# Shaping a nanobody against a phosphopantetheine attachment site

The target is the phosphopantetheine attachment site from Prochlorococcus sp. MIT 1306: MEVPLSSNQQTSNIDGLSIGYNDFRSWLLKYVDDVWGLPDGFDMDNGDICFEEIGLDSLEAHMMASLIEDDFNITFDPGILLEHSTLNKLASHFTK

The starting nanobody, numbered sequentially along its chain, is: EVQLVESGGGLVQAGGSLRLSCVASGIAFNSKIQAWYRQPPGNERDWVATILDDRAASADSVKGRFTVSRDNAKNTLYLQMNSLEPEDTATYYCWDAAHRIWGQGTLVTVSS

The predicted pose of the binder on its target:
Amino acid sequence: MEVPLSSNQQTSNIDGLSIGYNDFRSWLLKYVDDVWGLPDGFDMDNGDICFEEIGLDSLEAHMMASLIEDDFNITFDPGILLEHSTLNKLASHFTK
Amino acid sequence: EVQLVESGGGLVQAGGSLRLSCVASGIAFNSKIQAWYRQPPGNERDWVATILDDRAASADSVKGRFTVSRDNAKNTLYLQMNSLEPEDTATYYCWDAAHRIWGQGTLVTVSS
Repeated sequence: MEVPLSSNQQTSNIDGLSIGYNDFRSWLLKYVDDVWGLPDGFDMDNGDICFEEIGLDSLEAHMMASLIEDDFNITFDPGILLEHSTLNKLASHFTK
Repeated sequence: EVQLVESGGGLVQAGGSLRLSCVASGIAFNSKIQAWYRQPPGNERDWVATILDDRAASADSVKGRFTVSRDNAKNTLYLQMNSLEPEDTATYYCWDAAHRIWGQGTLVTVSS
């Protein structure tokens, strides 16, 4: 069930993504926690994750991109994860 | 120790079906992310399908033909492969996200 029905946010790389920053960031944090685990005492409100530092590689990028595509019913190029190299930057990019 | 052991690979005709299994020992598959990858001969390892909690996703090349599932009571990940094509020939690997471990692989050969 999609919540943000009225949002018309402009994202340069994803058409139709209507989820807000905090909701998309929460999805991303859950993914990172499930795959790598978050550090003890991670700041859930403002903390950031550098994808390269946690070991995201091209195999992982394809999986992550496909999960995003399926959960949000959009097209998502894995290369975007290399261009927006932290979790917060990625979330900002897709929710403007 | 922690191990993933794939089985069920073999030779199959194009259009056929095959079910792969990956049994885990030393860890539990409880509601974590597990995935199938494959490495075609002479090529890089590619993602095939993932199970995350109770949801699944798969690569475009296998969508509608392959189904990933998990039986937590048996600590086993499955890949049901239908409508197999020669391009599906590869060594198939099981992967567990929480421990970042791979199985040894099981070879699938699809002949025309």

Every structure and outcome here comes from computational prediction, and none has been measured.

## CDR1 and CDR2 beside target Lys30 and Asp34

Swapping the binder's Asp53 to Gly, in CDR2, leaves predicted binding about the same. The salt bridge to target Lys30 disappears and glycine offers no lasting replacement, so that bridge seems dispensable. The starting design remains the parent, the best design so far.

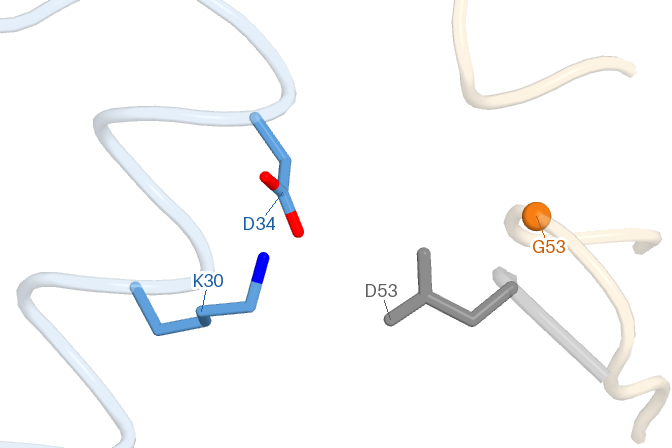
Asp53 to Gly, with the old side chain gray, the new residue orange, and target Lys30 and Asp34 blue. Here and below, any dashes link polar atoms that lie close in one sampled model; the discussion ignores those that don't recur across predictions.

Ile33 to Lys, in CDR1, is expected to hurt. Isoleucine rests against target Asp34, whereas the lysine variant cannot be placed reliably on the target, leaving no new contacts to explain the loss.

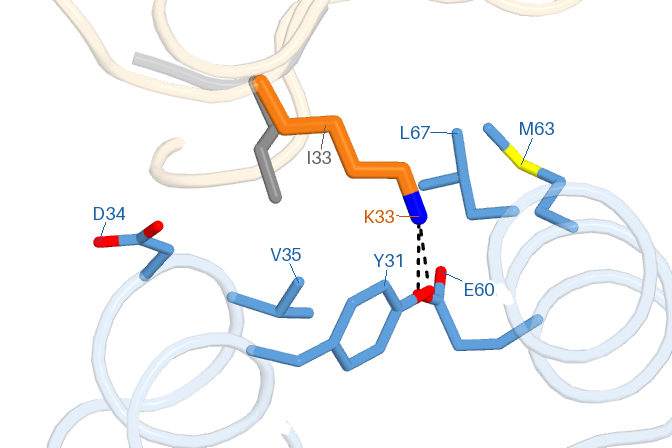
Ile33 to Lys, with target Asp34, Val35 and Glu60.

## CDR2 and CDR3 across the target helices

Leu52 to Ile, Arg55 to Asn and Arg100 to Met together come out behind in the prediction. In the parent, Leu52 grazes target Leu67, Arg55 pairs with target Asp71, and Arg100 in CDR3 lies against target Trp36. Removing arginines may be costly on so acidic a surface, but the variant's placement is uncertain.

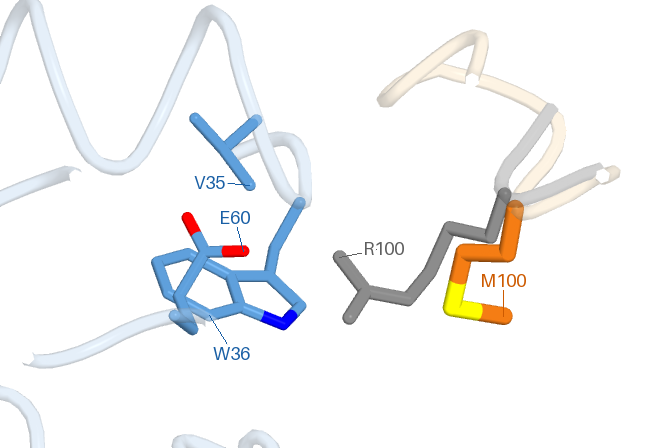
Arg100 to Met, overlaid on the parent's pose, with target Trp36 and Glu60.

Combining Ile33 to Tyr, Ala57 to Phe and Ala97 to Phe is predicted to impair binding. The original residues, one from each CDR, touch target Asp34, Asp70 and Val35 respectively. The added rings may be too much bulk together, though no dependable structure shows this.

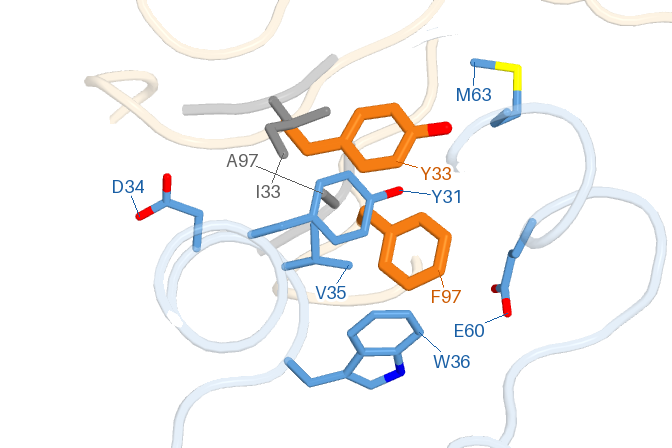
Ile33 to Tyr and Ala97 to Phe, with target Asp34 and Val35.

With Asp53 to Glu and Ala57 to Arg, the nanobody is expected to be a weaker binder. Glutamate could in principle keep the bridge to target Lys30, and arginine could pair with target Asp70, which the alanine touches. The prediction settles on no clear arrangement, so neither pairing finds support.

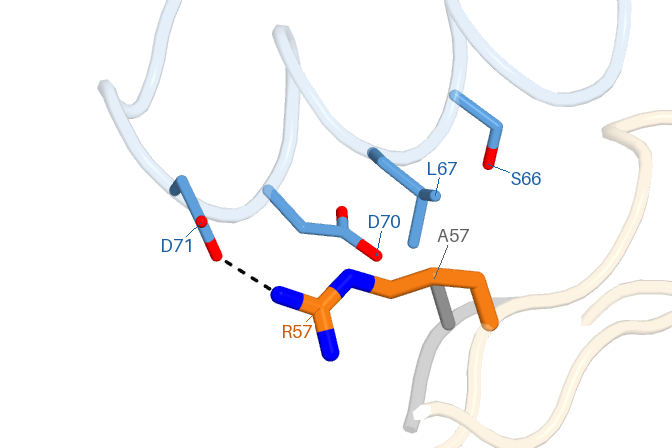
Ala57 to Arg, with target Asp70 and Asp71.

Ala97 to Tyr alone comes out behind in the prediction. Alanine sits against target Val35, and with tyrosine the docking becomes uncertain. Perhaps this parent's orientation leaves little room for a ring.

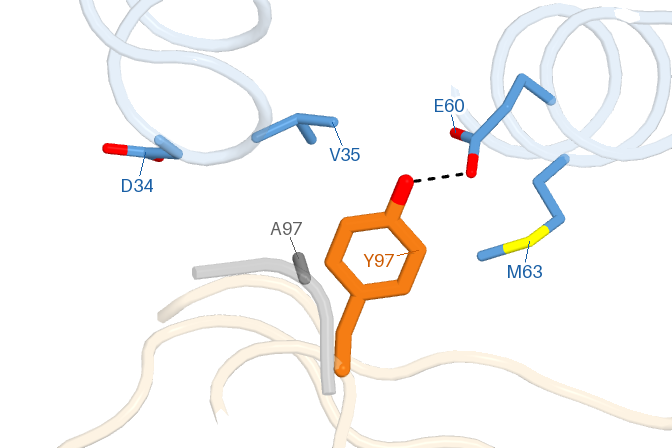
Ala97 to Tyr, with target Val35 and Met63.

Asp53 to Glu, Ala97 to His and Arg100 to Phe are together expected to hurt. They alter the residues that meet target Lys30, Val35 and Trp36. No trustworthy complex emerges, and the loss cannot be assigned to any one swap.

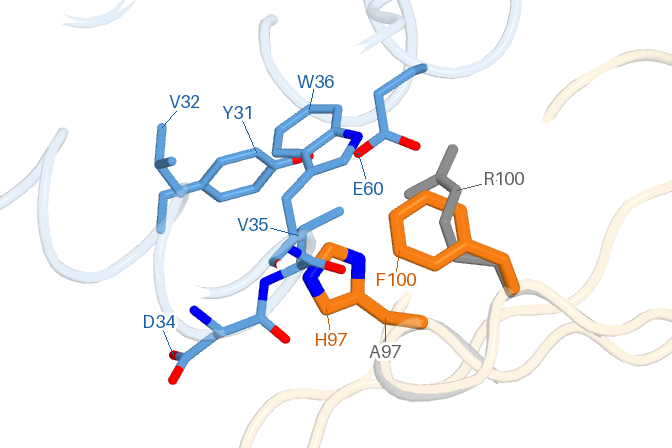
Ala97 to His and Arg100 to Phe, overlaid on the parent's pose, with target Val35 and Trp36.

Pairing Arg55 to Lys with Ala97 to Tyr is predicted to impair binding. Lysine keeps the charge that meets target Asp71, but the new contacts are unresolved. The tyrosine, already unfavorable alone, could account for the result.

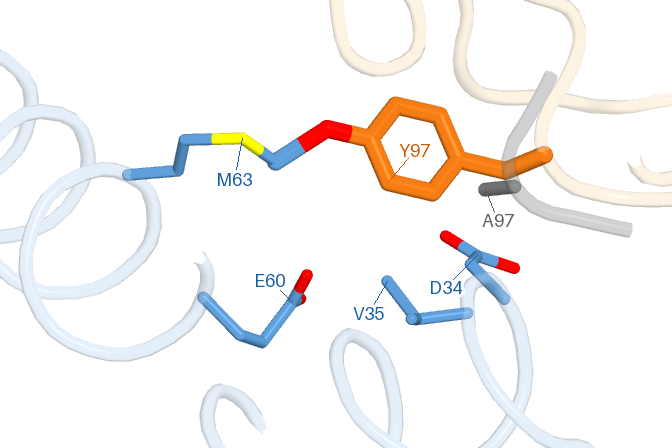
Ala97 to Tyr, with target Asp34, Val35 and Glu60.

## The loops around target Tyr31, Asp34 and Leu67

Ile33 to Arg, Asp54 to Thr and Ala57 to Phe come out behind in the prediction. The parent's Ile33 and Ala57 touch target Asp34 and Asp70, while its Asp54 has no regular partner. The variant has no reliable placement, so the cause stays open.

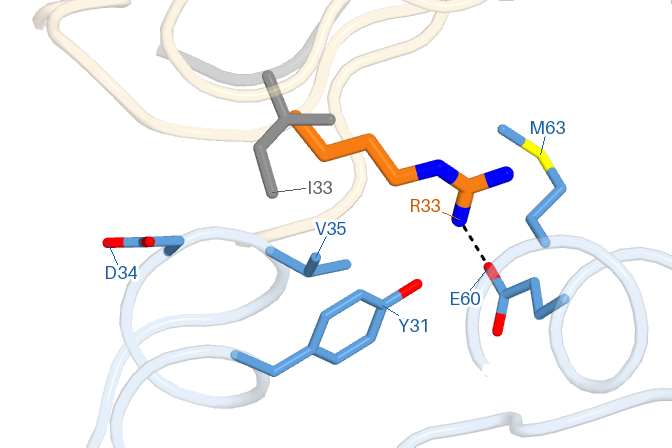
Ile33 to Arg, with target Tyr31, Asp34 and Glu60.

Ile33 to Lys, Asp53 to Arg and Ala57 to Phe come out ahead in the prediction, and this variant becomes the parent. The nanobody shifts on the target. Its Lys33 forms a salt bridge with target Glu60, touches Val35 and makes a backbone hydrogen bond to Asp34. Position 53 trades target Lys30 for salt bridges to Asp34 and Asp71 and packing against Trp27. Position 57 leaves target Asp70 and lays its new ring over Met63, Ser66 and Leu67.

Elsewhere, binder Lys32 gains target Asp33 and Asp34, while framework Tyr37 and Arg45 release target Leu59. Positive charges now meet acids and a ring covers hydrophobic side chains, which plausibly explains the gain. Since Lys33 alone is unfavorable, the credit belongs to the combination.

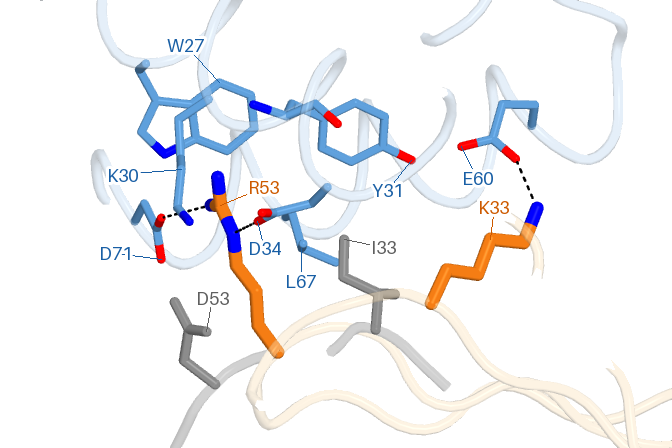
Asp53 to Arg and Ile33 to Lys, with target Trp27, Asp34, Glu60 and Asp71.

Leu52 to Tyr with Ala97 to Tyr is predicted to improve binding greatly, and both are carried forward. Binder Tyr52 keeps leucine's contacts with target Tyr31 and Leu67, gives up Val35, and adds packing and a hydrogen bond to Asp34. Binder Tyr97 presses on target Val35, which alanine only brushes in the shifted pose. New hydrogen bonds join binder Lys33 to target Tyr31 and binder Arg100 to the backbone of target Trp36, although binder Lys32 loses target Asp33.

Neither swap is isolated here. Recall that Tyr97 is unfavorable in the starting design: the shift may have made room for it.

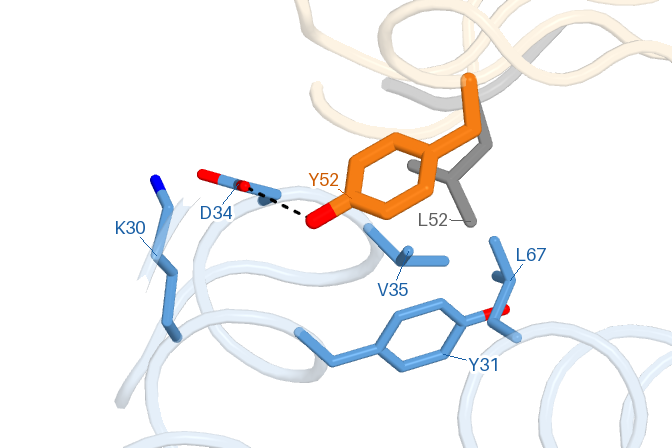
Leu52 to Tyr, with target Tyr31, Asp34 and Leu67.

The variant with Ser31 to Leu, Tyr52 to Asp and Phe57 to Tyr is expected to be a far weaker binder. Binder Ser31 has no stable contact to lose, but Asp52 would replace a ring with a negative charge beside target Asp34, and Tyr57 would bring a hydroxyl toward target Met63 and Leu67. Both are possible penalties, unconfirmed because the docking is uncertain.

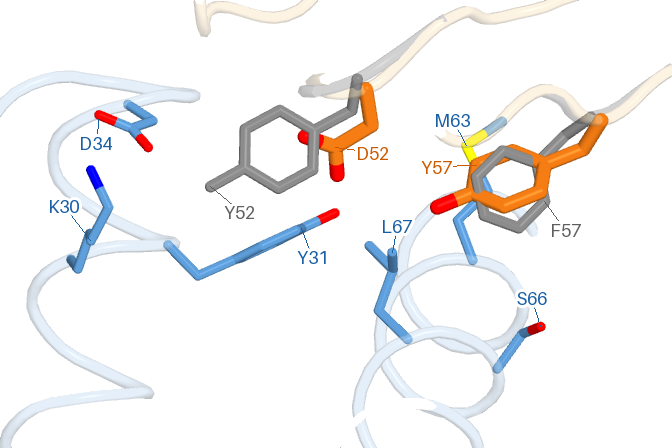
Tyr52 to Asp and Phe57 to Tyr, overlaid on the parent's pose, with target Asp34, Met63 and Leu67.

Tyr52 to Lys, Arg53 to His and Tyr97 to Val come out far behind in the prediction. They remove the rings covering target Tyr31, Leu67 and Val35, along with the arginine paired with target Asp71. Lost packing and charge may both matter, but the variant yields no dependable contacts.

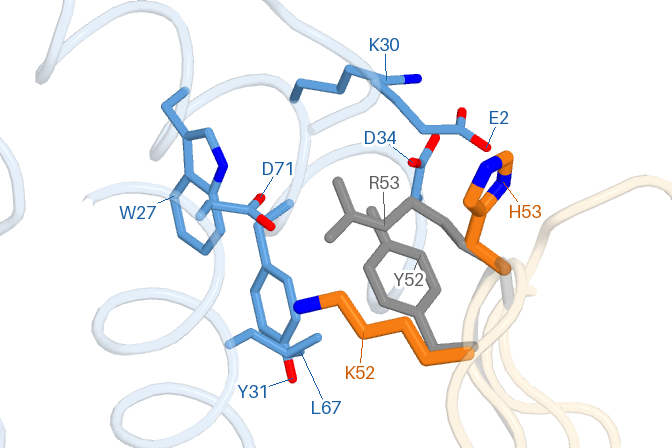
Tyr52 to Lys and Arg53 to His, overlaid on the parent's pose, with target Tyr31, Asp34 and Asp71.

## CDR3 and CDR1 along target Asp33 to Gly37

Ala98 to Lys, in CDR3, is expected to help, and it joins the parent. The backbone hydrogen bond to target Val35 persists. The longer side chain adds a salt bridge to target Asp33, a hydrogen bond to that residue's backbone, and contact with Gly37 in the adjoining target loop. Reaching an unpaired acid probably supplies the gain, even though binder Lys32 now lies near the like charge of target Lys30.

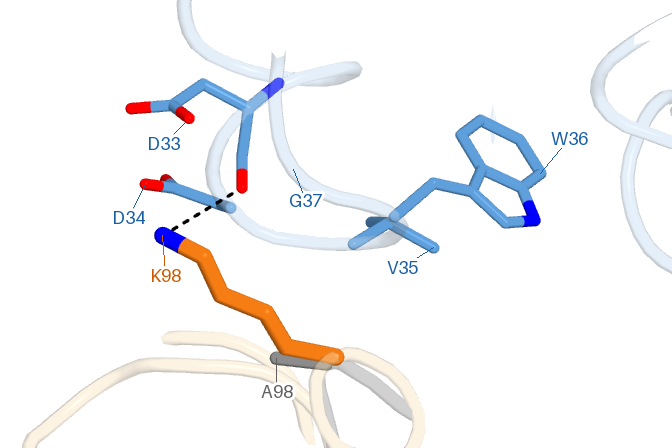
Ala98 to Lys, with target Asp33, Val35 and Gly37.

Lys33 to Leu, Arg55 to His and Lys98 to His are predicted to impair binding severely. Their respective salt bridges to target Glu60, Asp70 and Asp33 vanish, and binder Arg53 also loses target Asp71. New contacts appear, including a bridge from binder Arg100 to target Glu60, but apparently cannot offset so much lost positive charge.

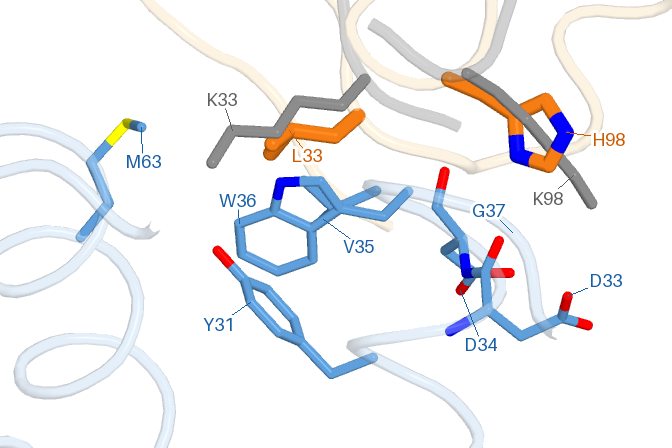
Lys98 to His and Lys33 to Leu, with target Tyr31, Asp33 and Val35.

Lys33 to Met alone comes out about level in the prediction, so the parent keeps lysine. Methionine gives up the bridge to target Glu60 and the hydrogen bond to target Tyr31, yet nestles against that tyrosine and target Val35. In this pose, packing by a long, flexible side chain seems able to stand in for the polar contacts.

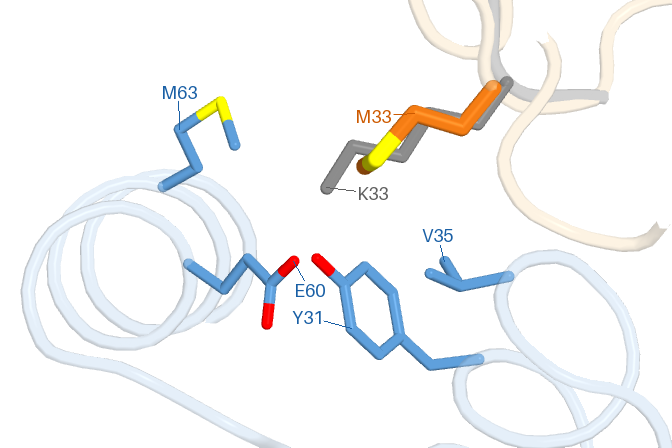
Lys33 to Met, with target Tyr31, Val35 and Glu60.

## The target helix around Leu67, and the edge of CDR3

Arg53 to Gln with Phe57 to Arg is expected to hurt. Glutamine loses the bridges to target Asp34 and Asp71 and merely skims target Lys30. Arginine hydrogen-bonds to target Ser66 but abandons the Met63 and Leu67 patch, and binder Arg55 loses its bridge to target Asp70. Net charge is unchanged, which suggests that where a charge sits matters too.

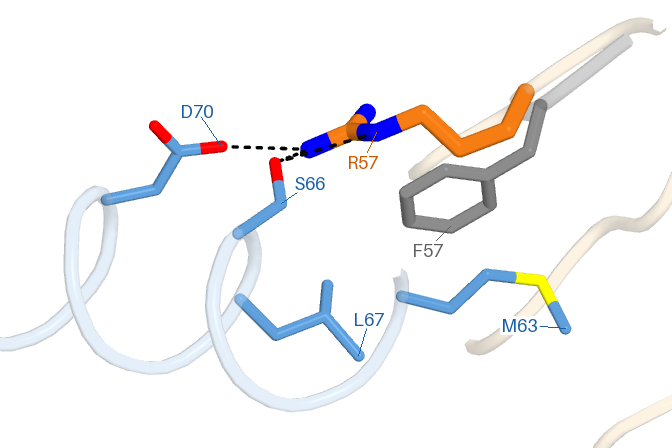
Phe57 to Arg, with target Met63, Ser66 and Leu67.

His99 to Ala, in CDR3, makes little difference to predicted binding and is not kept. Neither side chain holds a contact with the target, and the loss of packing between binder Lys98 and target Gly37 appears tolerable.

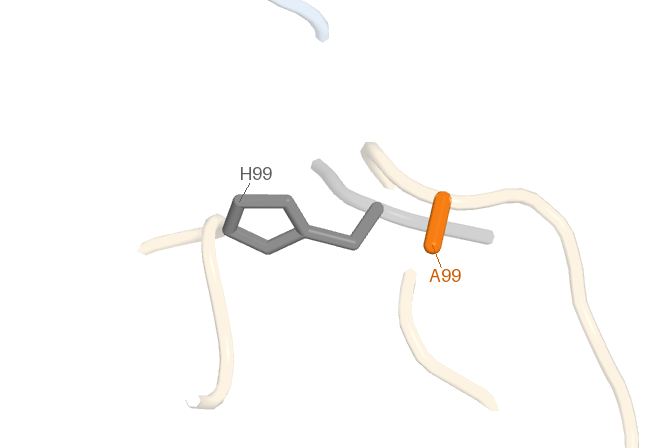
His99 to Ala, with no target residue near enough to draw.

Lys32 to Arg, Arg55 to Tyr and Tyr97 to Ile give what is expected to be a weaker binder. Position 32 loses its bridge to target Asp34. Position 55 still touches target Leu67 but forfeits its polar links to Ser66 and Asp70. Binder Ile97 keeps target Val35 and adds Trp36, so the lost polar contacts are a plausible cause, though the swaps are not separated.

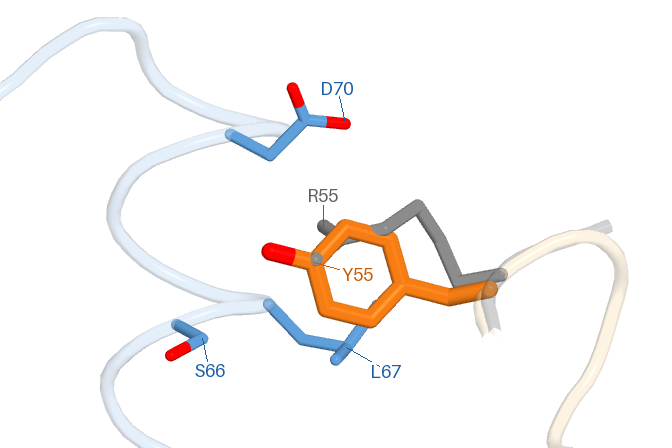
Arg55 to Tyr, with target Ser66, Leu67 and Asp70.

## The whole interface

The best design carries Ile33 to Lys, Leu52 to Tyr, Asp53 to Arg, Ala57 to Phe, Ala97 to Tyr and Ala98 to Lys. Its interface is confidently modelled, and it is expected to be a far stronger binder than the start.

Its sequence is: EVQLVESGGGLVQAGGSLRLSCVASGIAFNSKKQAWYRQPPGNERDWVATIYRDRAFSADSVKGRFTVSRDNAKNTLYLQMNSLEPEDTATYYCWDYKHRIWGQGTLVTVSS

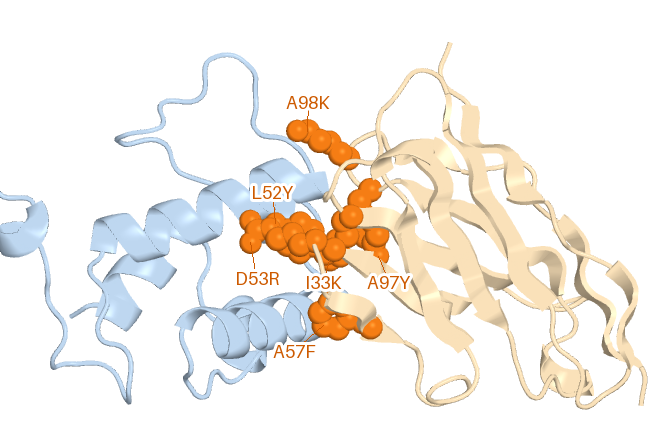
The final complex, with the target pale blue, the binder pale orange and the changed side chains as orange spheres.

The predictions favor aromatic side chains over the target's hydrophobic surface: binder Tyr52 on target Tyr31 and Leu67, Phe57 on target Met63 and Leu67, and Tyr97 on target Val35. Around these they favor long, positive side chains that reach acids: binder Lys98 to target Asp33, Lys32 to target Asp34, Arg53 to target Asp34 and Asp71, and Arg55 to target Asp70. Only the benefit of Lys98 is shown by a single swap. Binder position 33 accepts lysine or methionine, and position 99 histidine or alanine.

The predictions disfavor variants that put charges in place of the rings at binder positions 52 or 57, or that strip several positive residues at once. They also warn against judging a swap outside its context, since Lys33 and Tyr97 each set the starting design back yet both belong to the best one.